A glutamate in a surface loop stands out at this site on bacterial deoxyuridine 5'-triphosphate nucleotidohydrolase, offering a negative charge among threonines, amides and a few hydrophobic side chains. The binder is an antibody Fv, numbered sequentially along each chain.

Target: MNIPITGDERNITYAHEGDAGADLRSVEDTIITPNSRILVHTGLHMAIPSGYVGMVCPRSGFALKQGVTVLNAPGIVDSGYRGEVGVILLNTSEQTVTVHKGDRIAQMVFVPYVHMAFEHVESLPETDRGEGGFGSTGKE

Starting binder: VH: QVQLVQSGAEVKKPGASVKVSCKASGYDIDKYVLHWVRQAPGQRPEWMGWIFFKLGFTKYSQKFQDRVNLTRDTSASTVFMELINLRFEDTAIYYCIRIHGGSPWGQGTLVTVSS VL: EIVLTQSPLSLPVTLGQPASISCRSSQDLGFFLGVQQLNWFQQRPGQSPRRLIYKASNRDSGVPDRFSGSGSGTDFTLRISRVEAEDIGVYYCMQSLQEPYTFGQGTRLEIK

All structures and outcomes here are computed predictions, and no binding has been measured. Each mutant is compared with the incumbent, the best design so far.

The first mutant combines heavy-chain Val33→Leu with light-chain Phe32→Trp. The valine only grazes target Ile31, Thr33 and Thr96, while the phenylalanine rests on target Leu90. Predicted binding improves, and this becomes the incumbent. The leucine settles against target Thr33, and the tryptophan spans target Leu90 and Thr92. Either larger side chain may help by filling spare room.

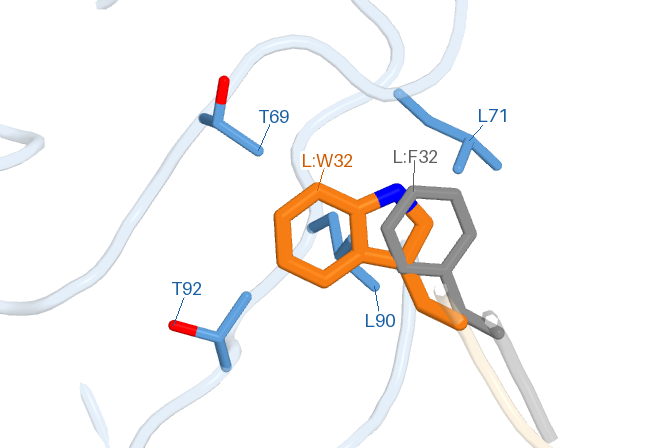
Light-chain Phe32→Trp near target Leu90 and Thr92, with the old side chain gray, the new one orange and target residues blue. In every panel, a dashed line is a polar contact in that particular model; a bond that most other predictions lack is treated as absent in the text.

Light-chain Phe31→Leu and Gln37→Lys replace a ring lying against target Asn35, Ser36 and Leu90 and an amide touching target Asn35. Introducing them lowers predicted affinity, so the incumbent stays. The lysine still meets Asn35, but the leucine finds no lasting contact, and light-chain Trp32 trades target Thr92 for Asn35. Losing the broad ring is a plausible cause.

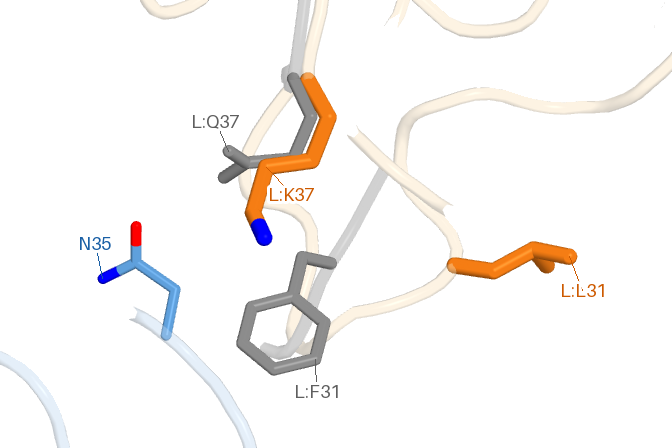
Light-chain Phe31→Leu and Gln37→Lys beside target Asn35, with the old binder laid onto the new pose.

Heavy-chain Tyr32→Glu removes a ring that lies against and hydrogen-bonds to target Gln95, while heavy-chain Leu33→Ile reshapes the contact with target Thr33. The pair seems to leave modelled affinity far lower and is dropped. No reliable binding arrangement emerges, though glutamate may be a poor substitute for the tyrosine's flat surface.

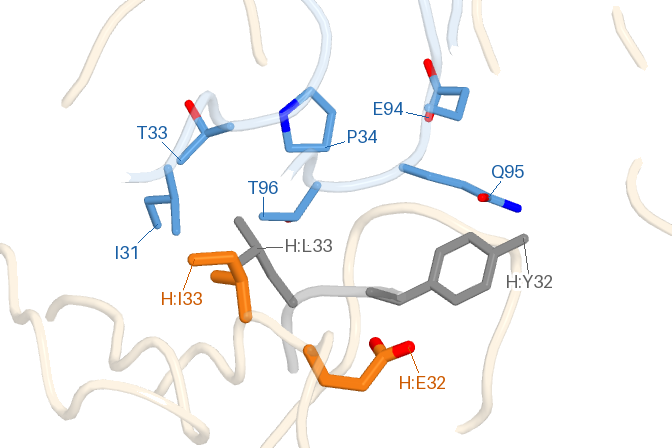
Heavy-chain Tyr32→Glu and Leu33→Ile near target Thr33, Glu94 and Gln95.

Light-chain Gln37→Lys returns, now with light-chain Gly30→Val. The glutamine touches target Asn35, and the glycine has no consistent partner. Computed binding improves, and both mutations are kept. The valine makes no stable contact, but the lysine hydrogen-bonds to Asn35 and takes over the salt bridge to target Glu94 from light-chain Lys55. These bonds, absent in the earlier lysine mutant, may explain the gain, although the valine could also shape the loop.

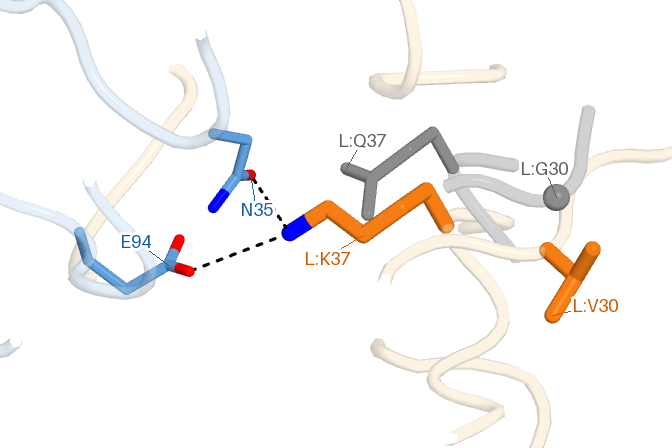
Light-chain Gln37→Lys and Gly30→Val with target Asn35 and Glu94.

Heavy-chain Phe57→Tyr and Gly101→Tyr alter a ring on target Ile31 and a glycine whose backbone hydrogen-bonds to target Glu94. Introducing them sharply lowers predicted affinity, and neither is kept. Tyr57 still meets Ile31, but Tyr101 loses the bond and gains no steady contact. The loop may need glycine's small size or flexibility to approach Glu94.

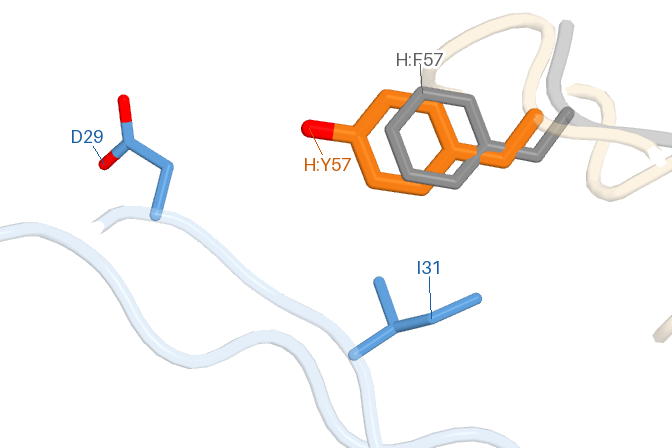
Heavy-chain Phe57→Tyr near target Asp29 and Ile31.

Heavy-chain Tyr32→Leu and Phe52→Trp change, respectively, the partner of target Gln95 and a ring resting on target Ile31 and Thr96. They appear to leave expected affinity much lower, and the incumbent stands. The complex cannot be modelled with confidence, so a lost hydrogen bond and crowding by tryptophan remain only possibilities.

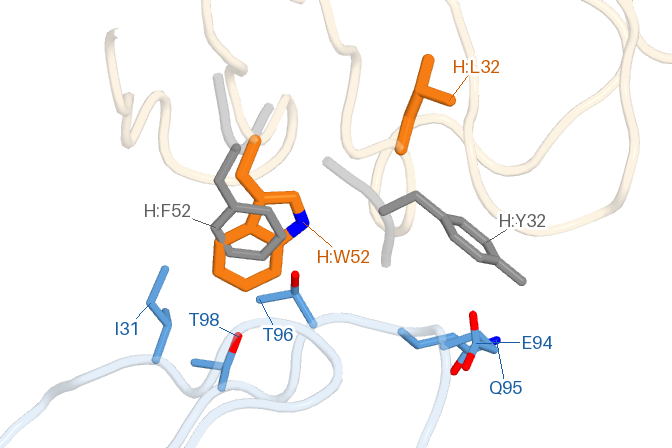
Heavy-chain Tyr32→Leu and Phe52→Trp, laid onto the earlier pose, near target Ile31, Gln95 and Thr96.

Heavy-chain Leu33→Gly removes a side chain touching target Thr33 and Pro34, while heavy-chain Gly101→Tyr enlarges the residue bonded to target Glu94. Predicted binding deteriorates greatly, and the mutant is discarded. Its placement is uncertain, but a cavity at one position or excess bulk at the other could be responsible.

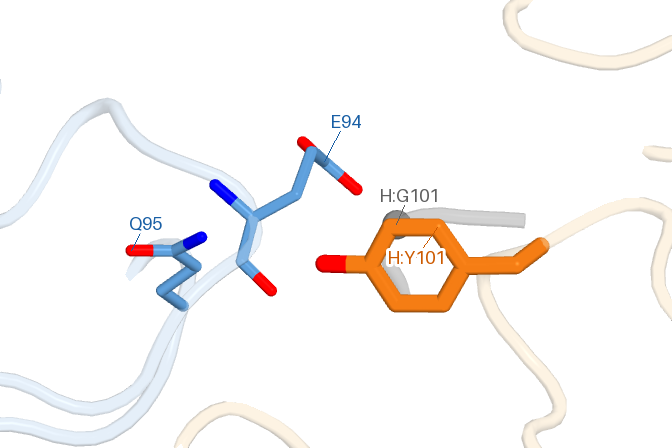
Heavy-chain Gly101→Tyr, laid onto the earlier pose, beside target Glu94 and Gln95.

Heavy-chain Lys31→Gln accompanies heavy-chain His100→Met. The lysine lies along target Gln95 and hydrogen-bonds backbone to backbone with target Thr96; the histidine touches target Pro34 and Glu94. Introducing the pair greatly lowers computed affinity, so the incumbent remains. Without a dependable structure, the contacts cannot explain why.

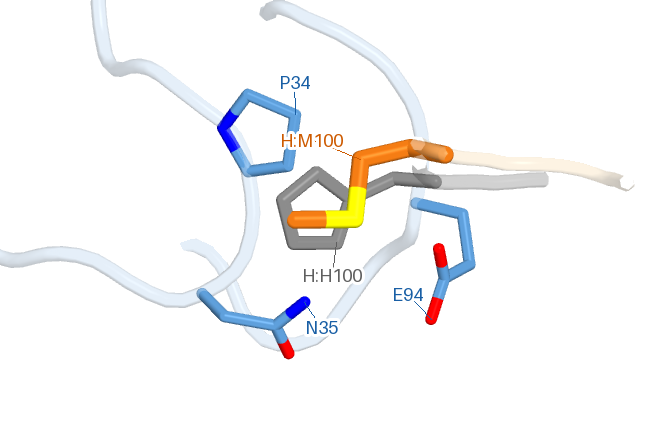
Heavy-chain His100→Met near target Pro34, Asn35 and Glu94.

Heavy-chain Leu33→Ile alters the contact with target Thr33 and Pro34, and light-chain Phe31→Arg replaces a ring now covering target Asn35, Leu90 and Thr92. They seem to leave predicted affinity far lower and are set aside. No convincing complex forms in the model; branching near the backbone or a charge beside Leu90 might be unfavorable.

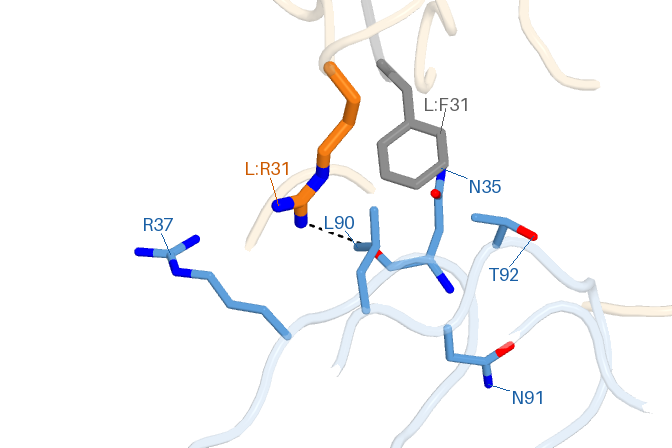
Light-chain Phe31→Arg near target Asn35, Arg37, Leu90 and Thr92.

Heavy-chain Lys54→Thr and Gly56→Pro lie in CDR-H2, where the lysine brushes target Thr98 and the glycine has no regular contact. Modelled binding improves, giving a new incumbent. Neither new residue engages the target more closely, but heavy-chain Leu55 now reaches target Thr98 and heavy-chain Phe57 reaches target Thr30, while heavy-chain Leu33 leaves target Pro34. The benefit is probably indirect, perhaps through proline restricting the loop's shape.

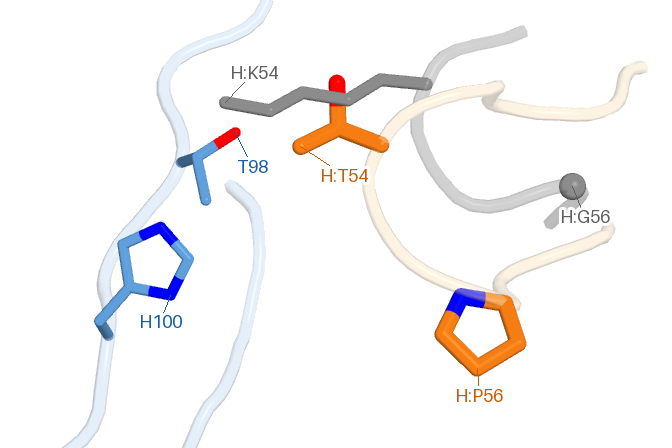
Heavy-chain Lys54→Thr and Gly56→Pro near target Thr98 and target His100.

Heavy-chain Leu33→Gly and light-chain Phe31→Leu shrink the side chain on target Thr33 and the one over target Asn35, Leu90 and Thr92. Introducing them lowers expected affinity, and both are dropped. The glycine merely skims target Thr96, and the leucine retains only Asn35. Heavy-chain His100 and Gly101 release target Glu94, and light-chain Lys37 loses its bond to Asn35, suggesting that reduced packing unsettles neighbors despite new contacts elsewhere.

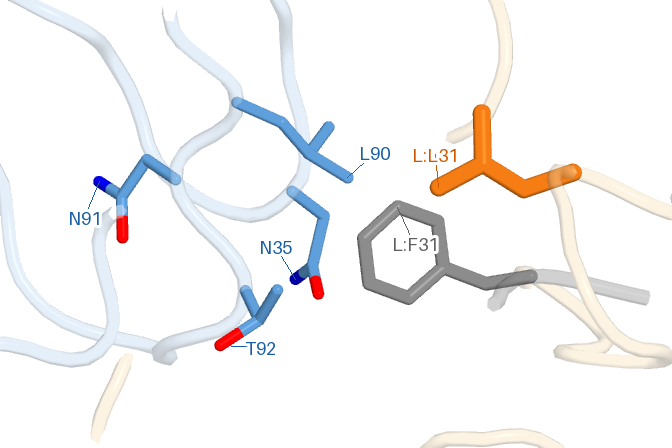
Light-chain Phe31→Leu near target Asn35, Leu90 and Thr92.

Heavy-chain Thr54→Pro and His100→Met replace a threonine grazing target Thr98 and the histidine against target Pro34 and Glu94. They appear to leave computed affinity much lower, so the incumbent holds. Methionine keeps the histidine's partners, while the proline and heavy-chain Leu55 lose touch with Thr98. CDR-H2 may be distorted, but these changes hardly explain so large a loss.

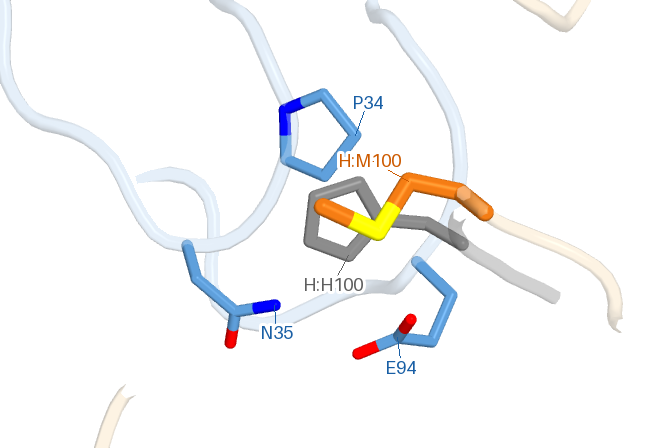
Heavy-chain His100→Met beside target Pro34, Asn35 and Glu94.

Heavy-chain Lys31→Arg and Trp50→Tyr change the partner of target Gln95 and Thr96 and a ring spanning target Ile31 and Thr33. Predicted binding deteriorates, and neither mutation is retained. Arginine preserves the lysine's contacts, but tyrosine misses Ile31, and heavy-chain Gly101 loses its bond to target Glu94. The smaller ring is the likelier cause.

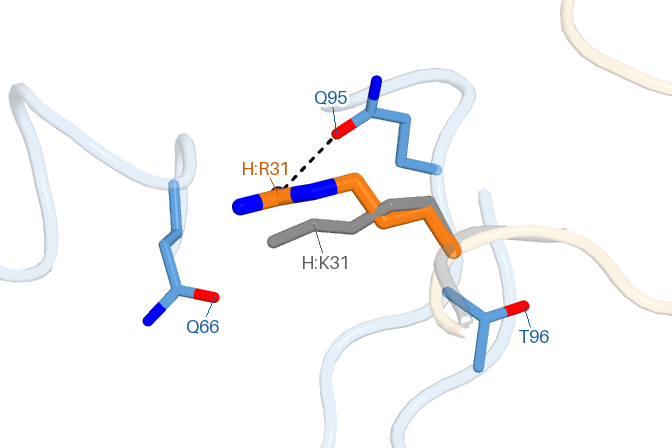
Heavy-chain Lys31→Arg near target Gln66, Gln95 and Thr96.

Heavy-chain Phe52→Leu and Phe57→Leu remove rings that share target Ile31 and touch target Thr96 and Thr30, respectively. Introducing them lowers modelled affinity steeply, leaving the incumbent in place. The binder cannot be positioned reliably; leucine, though hydrophobic, may lack the reach to cover this patch.

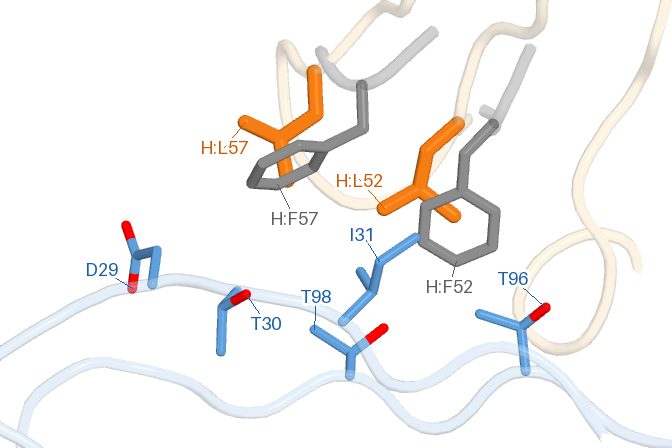
Heavy-chain Phe52→Leu and Phe57→Leu near target Thr30, Ile31 and Thr96.

Heavy-chain Gly101→Tyr and light-chain Phe31→Val replace the glycine bonded to target Glu94 and the ring over target Asn35, Leu90 and Thr92. They seem to leave predicted affinity lower and are not kept. The tyrosine has no stable partner, the valine scarcely reaches Asn35, and heavy-chain His100 leaves target Pro34 and Glu94. Both loops probably fit less closely.

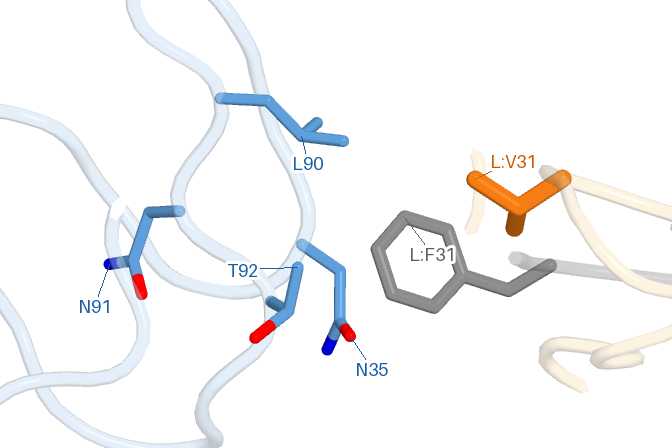
Light-chain Phe31→Val near target Asn35, Leu90 and Thr92.

The best design carries heavy-chain Val33→Leu, Lys54→Thr and Gly56→Pro with light-chain Gly30→Val, Phe32→Trp and Gln37→Lys. It is predicted to bind far better than the starting design, through a confidently modelled interface.

Final binder: VH: QVQLVQSGAEVKKPGASVKVSCKASGYDIDKYLLHWVRQAPGQRPEWMGWIFFTLPFTKYSQKFQDRVNLTRDTSASTVFMELINLRFEDTAIYYCIRIHGGSPWGQGTLVTVSS VL: EIVLTQSPLSLPVTLGQPASISCRSSQDLVFWLGVQKLNWFQQRPGQSPRRLIYKASNRDSGVPDRFSGSGSGTDFTLRISRVEAEDIGVYYCMQSLQEPYTFGQGTRLEIK

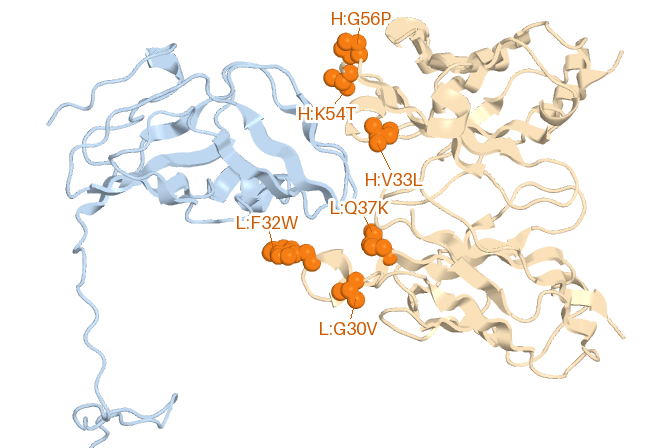
The final complex, with the target pale blue, the binder pale orange and side chains that differ from the start as orange spheres.

The predictions favor broad aromatic side chains over the target's hydrophobic patches: heavy-chain Trp50, Phe52 and Phe57 around target Ile31, and light-chain Phe31 and Trp32 over target Leu90 and Thr92. Heavy-chain Leu33 and Leu55 add aliphatic packing against target Thr33 and Thr98. For polar recognition, they favor light-chain Lys37 between target Asn35 and Glu94, heavy-chain His100 and Gly101 beside that glutamate, and heavy-chain Lys31 and Tyr32 along target Gln95 and Thr96.

Because every mutation comes paired, individual contributions remain inferences. With that limit, the predictions argue against shrinking the aromatic side chains, replacing heavy-chain Leu33 with isoleucine or glycine, exchanging heavy-chain His100 for methionine, or putting a bulky ring where heavy-chain Gly101 presents its backbone to target Glu94.